Tuning a nanobody against a CHCH domain protein

The target is a CHCH domain-containing protein from the green algal family Chlorellaceae, or possibly one domain of it. The site is mostly helical, with aromatic and aliphatic side chains lying among lysines and other polar residues.

Target sequence: MQTKNGRQKASEAPCSTESKISMKCLDKHNYEKEKCQQEFEAYKECKKLETQTRAQRREEALRSKR

Starting nanobody: QVKLEESGGGLVQAGGSLRLSCAASGSTSSLMMVGWFRQAPGKEREFVADIFLVGGITYYADSVKGRFTIYRDNYKNTVYLQMNSLKPEDTAVYYCNAWDFDRSRQYWGQGTQVTVSS

Every structure and binding outcome here is computed, and none is measured in an assay. Numbering runs sequentially along each chain and follows no antibody scheme. Each trial makes one or more swaps in the template, the best binder so far, which is initially the starting nanobody.

True or false: Y59T+D102E is predicted to bind better than the template. False, it is expected to underperform. In the template, binder Y59 in CDR2 rests on target M23, and binder D102 in CDR3 forms a salt bridge with target K44. The variant cannot be placed reliably. Glutamate keeps the charge while threonine gives up the ring, but neither swap can be blamed alone.

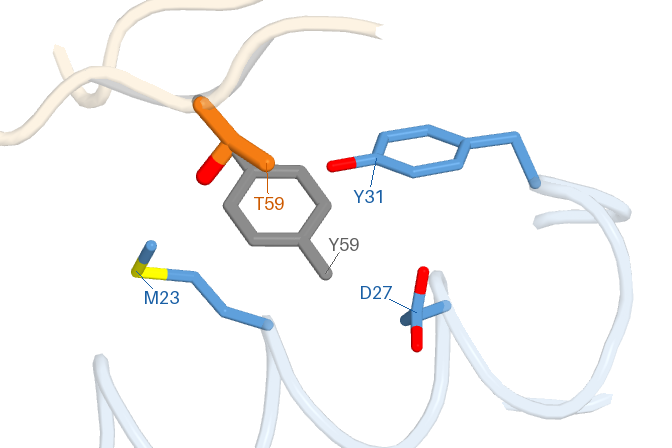
Y59T is shown near target M23, D27 and Y31, with the old side chain gray, the new one orange and target residues blue. Each close-up shows one of several predicted models, with close polar atoms joined by dashes; the description keeps to bonds found in a majority of the models.

Does W99Y show enhanced predicted affinity? Yes, and it becomes the template. Tyrosine at this CDR3 position keeps tryptophan's packing against target K33 and F40 and adds a hydrogen bond to target Q37. A ring with a polar tip seems to suit this mixed surface. Elsewhere, binder V54 gains contact with target P14, and binder Q106 with target K33.

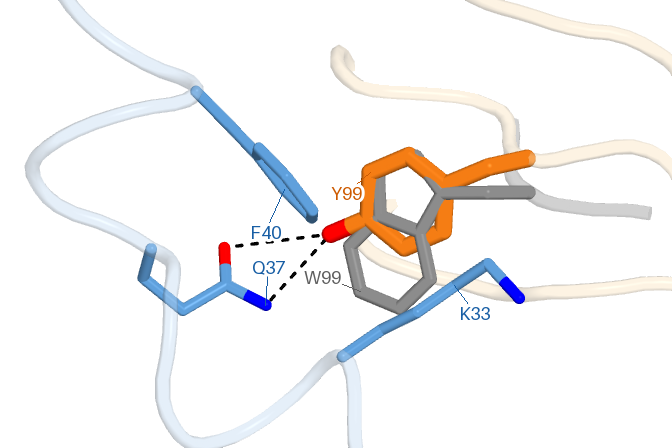
W99Y is shown with target K33, Q37 and F40.

Is Y59R+Y99S predicted to be the better binder? No, it is predicted to be far worse. In the new template, binder Y59 lies against target S19, K20 and M23, hydrogen bonding to S19 and the K20 backbone. The swaps remove both this ring and the one covering target K33 and F40, which may be why no dependable pose emerges.

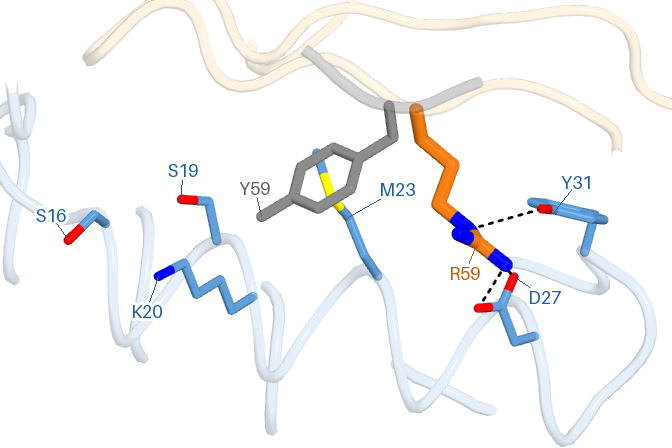
Y59R is shown with target S19, K20, M23 and D27.

True or false: F52I+F101W would outperform the template in modelled binding. False, it would fall far behind. Binder F52 in CDR2 sits against target S19, S22, M23 and Y43, while binder F101 in CDR3 meets target Y43, K44 and K47. Shrinking one side chain or enlarging the other could spoil the fit, but the variant's placement is too uncertain to tell.

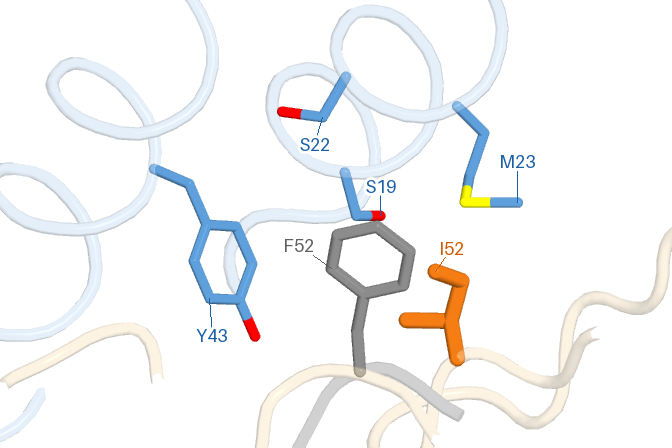
F52I is shown with target S19, S22, M23 and Y43.

Does Y59E enhance the computed affinity? No, it diminishes it, and no trustworthy pose is found. Glutamate probably cannot replace the ring's packing along target S19, K20 and M23, even with that lysine's positive charge nearby.

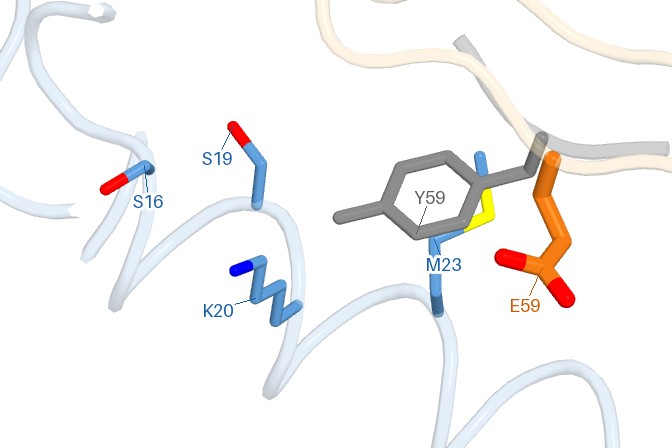
Y59E is shown with target S16, S19, K20 and M23.

Is F52Y+D102S predicted to bind better? No, it is predicted to be worse. Binder Y52 still packs against target S19, M23 and Y43 and now hydrogen bonds to target S22. However, binder S102 loses the salt bridge to target K44 and finds no lasting partner, and binder V54 leaves target P14. The new bond apparently does not cover these losses.

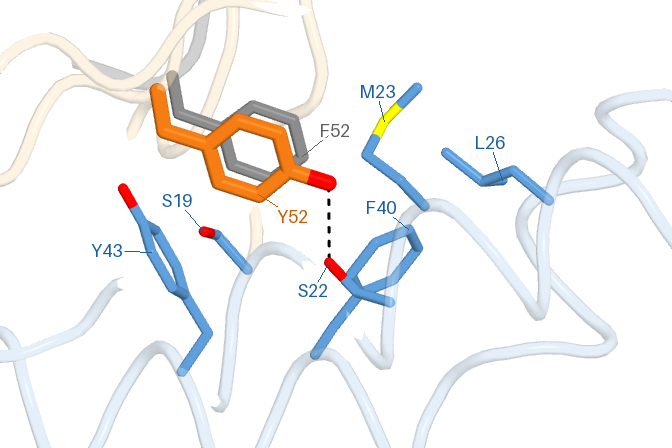
F52Y is shown with target S19, S22, M23 and Y43.

True or false: Y59G+D102N is expected to beat the template. False, it does much worse and yields no convincing pose. Glycine removes the side chain lying along target S19, K20 and M23, and asparagine removes the charge paired with target K44. Either loss could contribute.

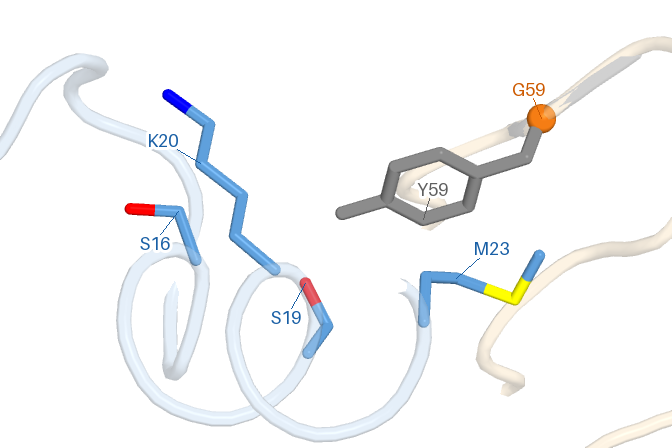
Y59G is shown with target S16, S19, K20 and M23.

Does Y59R alone raise predicted affinity? No, it lowers it. Arginine gives up target S19 and K20, instead packing against target M23, L26 and Y31, bonding to the M23 backbone and forming a salt bridge with target D27. Binder I57 trades target A13 for M23, which binder F47 no longer reaches. An attractive new salt bridge need not repay the rearrangement around it.

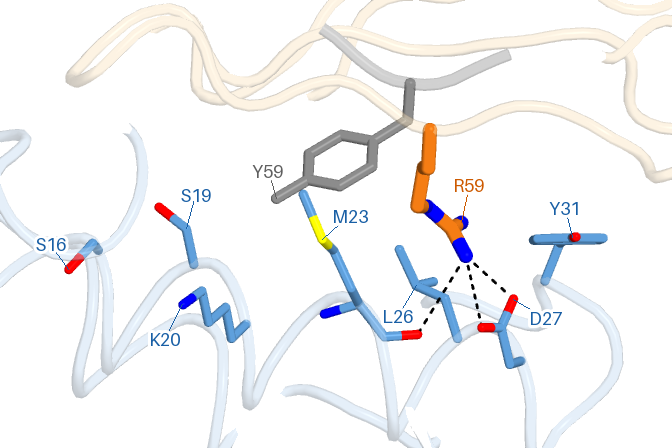
Y59R is shown with target M23, L26, D27 and Y31.

Is F101Y+Q106D the better binder in prediction? No, it is the poorer one. Binder D106 in CDR3 turns a hydrogen bond with target K33 into a salt bridge, while binder Y101 keeps target K44 and K47 but loses Y43. Binder S29, M33 and V54 also lose contact with target K47, K33 and C15, respectively. These scattered losses may outweigh the charge pair.

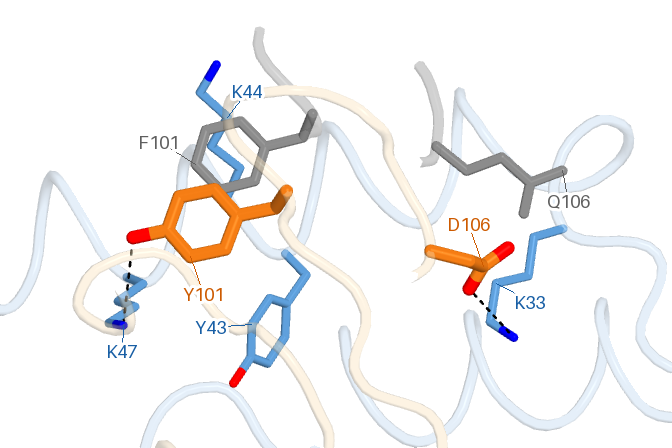
F101Y+Q106D is shown with target K33, Y43, K44 and K47.

True or false: M33F is predicted to outperform the template. False, the two roughly tie, so the template stays. At this CDR1 position, phenylalanine touches target L26, K33 and F40 just as methionine does, suggesting that either hydrophobic side chain can fill the space.

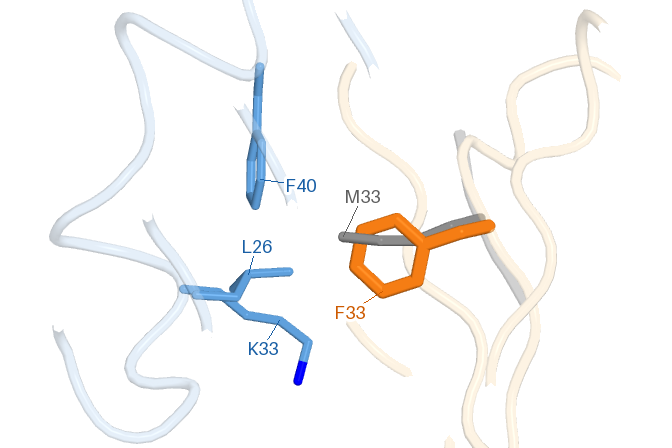
M33F is shown with target L26, K33 and F40.

Does M33V improve the modelled affinity? No, it weakens it, and the binder's position becomes uncertain. Valine is also hydrophobic, but it is short and branches near the backbone. It probably lacks the reach that lets methionine and phenylalanine meet target L26, K33 and F40.

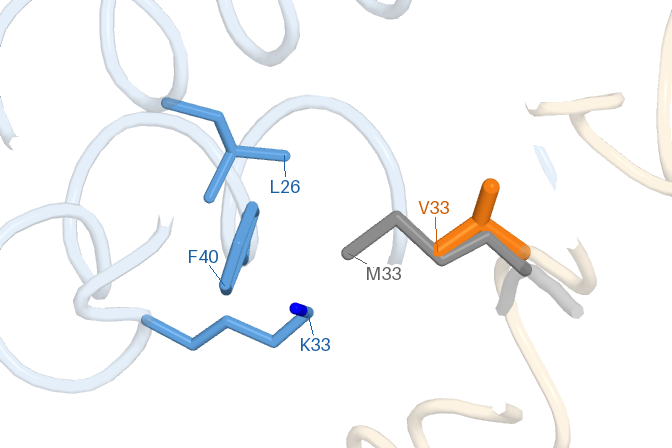
M33V is shown with target L26, K33 and F40.

Is V54I predicted to be the stronger binder? No, it is predicted to be weaker. Binder V54 in CDR2 nestles against target P14, C15, Y43 and K47. Isoleucine keeps the backbone hydrogen bond to target Y43 but packs only against K47, and binder Y59 loses its packing with target S19. The extra carbon seems to fit poorly here.

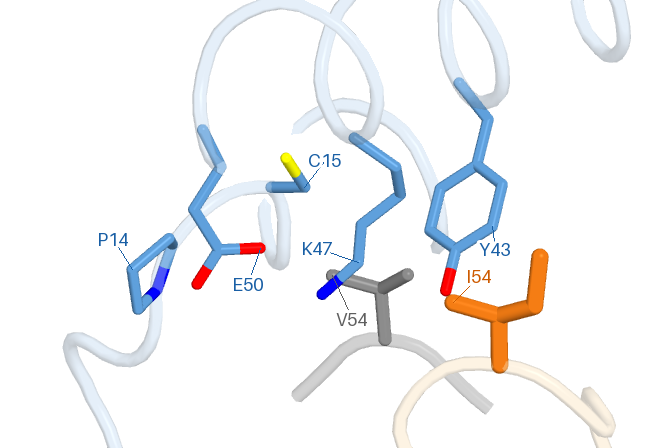
V54I is shown with target P14, C15, Y43 and K47.

True or false: G55L+Y99W would surpass the template in predicted binding. False, it would fall far short, with no reliable pose. Restoring tryptophan undoes the earlier gain and removes the tyrosine bonded to target Q37. Binder G55 in CDR2 only grazes target A13 and P14, so leucine might crowd them or strain its own loop, though its effect is not isolated.

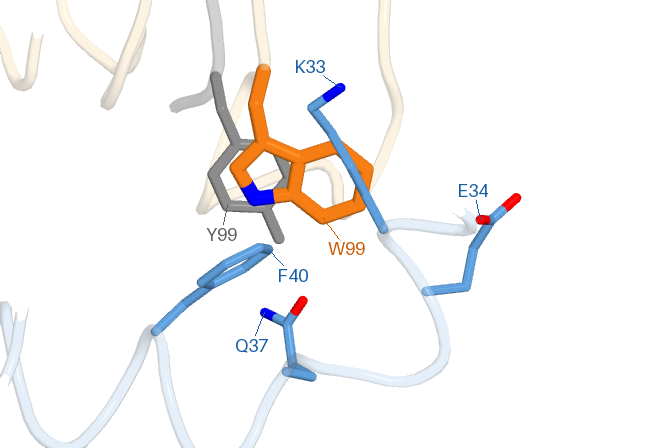
Y99W is shown with target K33, E34, Q37 and F40.

Does F52W+Y59H show enhanced computed affinity? Yes, and both swaps enter the template. Binder W52 keeps phenylalanine's partners and extends to target L26 and F40. Binder H59 leaves target S19 and K20, packs against M23 and Y31, and hydrogen bonds to D27 and Y31. Binder I57 replaces F47 against target M23, and binder M33 loses target L26. The broader ring and the new polar contacts may both help.

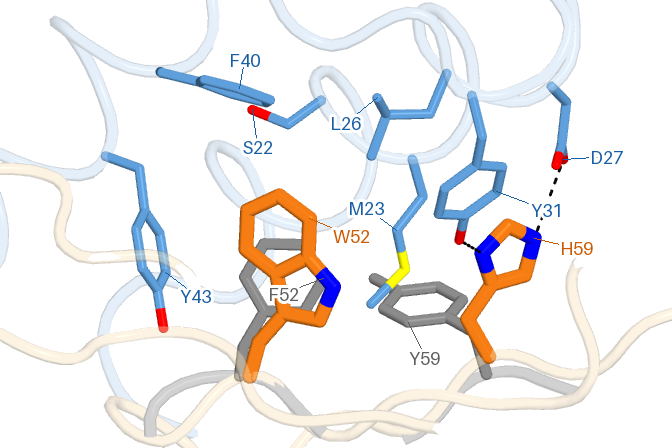
F52W+Y59H is shown with target M23, L26, D27, Y31 and F40.

Is V54N+Q106S predicted to bind better than this template? No, it is predicted to be far worse. Binder N54 loses valine's packing and merely brushes target Y43 and K47. Binder S106 exchanges a hydrogen bond with target K33 for a backbone bond to target E34. Binder L53, I57 and H59 lose contacts with target Y43, S16 and D27, respectively, suggesting that CDR2 loosens more widely.

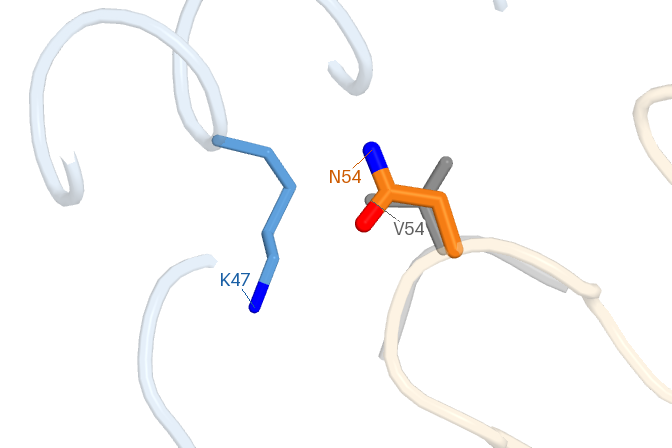
V54N is shown with target K47.

True or false: V54N+F101Y is expected to outperform the template. True, and the pair is carried forward. Binder N54 now replaces valine's packing with hydrogen bonds to target Y43 and the P14 backbone. Binder Y101 lies against target Y43, K44 and K47, where phenylalanine meets F40 and Y43. The binder's D102 backbone bonds to target K44 and its S104 to target E41, although binder W52 loses target F40 and Y43, and binder L53 its bond to Y43. Each swap has appeared in a losing pair, so their value probably depends on the surrounding residues.

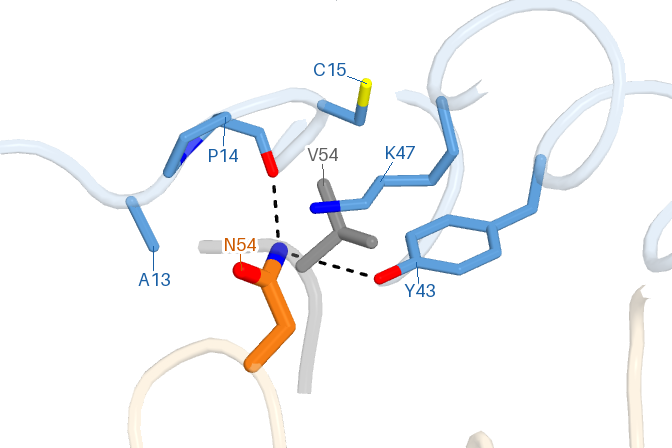
V54N is shown with target P14, C15, Y43 and K47.

Does Y99T increase predicted affinity? No, it cuts it sharply, and the complex cannot be modelled with confidence. Threonine keeps a hydroxyl but is probably too short to reach target Q37 or cover target K33 and F40 as tyrosine does.

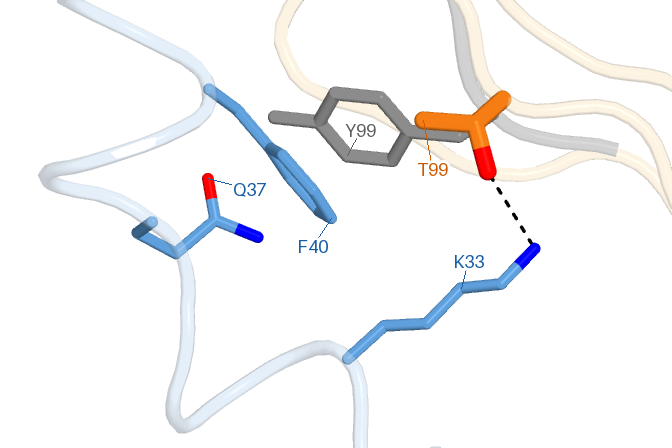
Y99T is shown with target K33, Q37 and F40.

Is N54F+Y99F predicted to be the better binder? No, it is predicted to be much worse. Binder F99 keeps target K33 and F40 but cannot bond to Q37, and binder F54 gives up the bonds to target P14 and Y43, touching only K47. The pose shifts: binder W52 regains target Y43, binder Y101 trades target Y43 and K47 for F40 and E41, and the binder's D102 backbone releases target K44. The lost polar groups may help hold the interface in register.

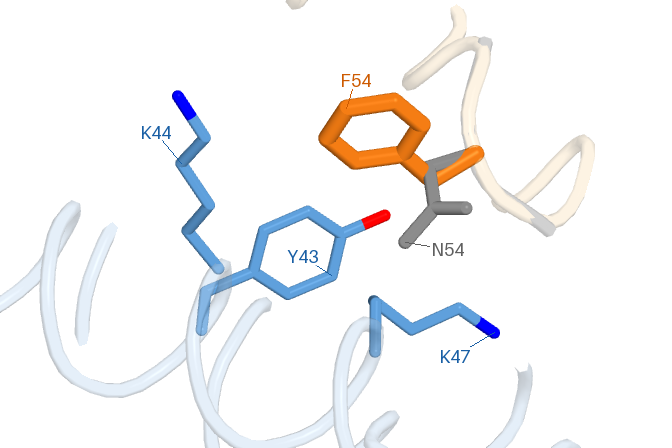
N54F is shown with target Y43, K44 and K47.

The best design overall carries F52W+V54N+Y59H+W99Y+F101Y. It is predicted to bind far better than the starting nanobody, and its interface is modelled with confidence.

Final sequence: QVKLEESGGGLVQAGGSLRLSCAASGSTSSLMMVGWFRQAPGKEREFVADIWLNGGITHYADSVKGRFTIYRDNYKNTVYLQMNSLKPEDTAVYYCNAYDYDRSRQYWGQGTQVTVSS

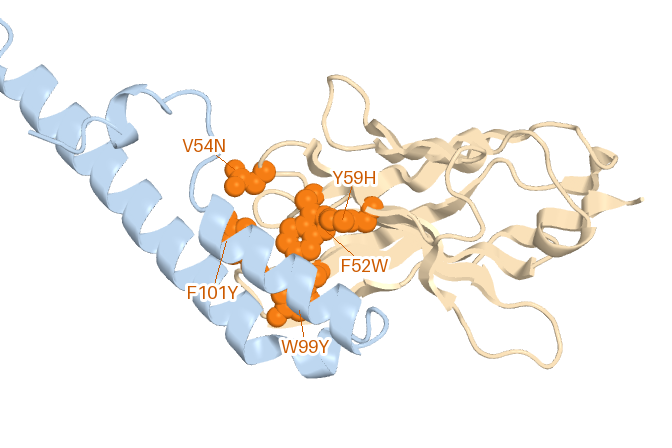
The whole final complex is shown with the target pale blue, the binder pale orange and the side chains that differ from the start as orange spheres.

Against this target, the predictions favor aromatic packing backed by well-placed hydrogen bonds. Binder position 99 is the clearest case: tyrosine covers target K33 and F40 while bonding to Q37. In CDR2, they favor tryptophan at 52, against target S19, S22, M23 and L26, together with histidine at 59 beside target M23. In that setting they also favor asparagine at 54, bonding to target P14 and Y43, paired with tyrosine at 101 along target Y43, K44 and K47.

Around these, binder position 33 suits a hydrophobic side chain with reach, either methionine or phenylalanine. The best design also keeps binder M32 against target F40 and Y43, framework F37 and F47 against target Y31, and binder N97 bonded to target K33, though no trial tests them. Binder D102 stays beside target K44, and every variant replacing it fares worse, always with another swap present.

The predictions argue against short side chains at binder positions 33 and 99, glutamate or arginine at 59, and isoleucine at 54. They also favor judging swaps in combination, since a new salt bridge can come with losses elsewhere, and the same swap can belong to both a losing pair and a winning one.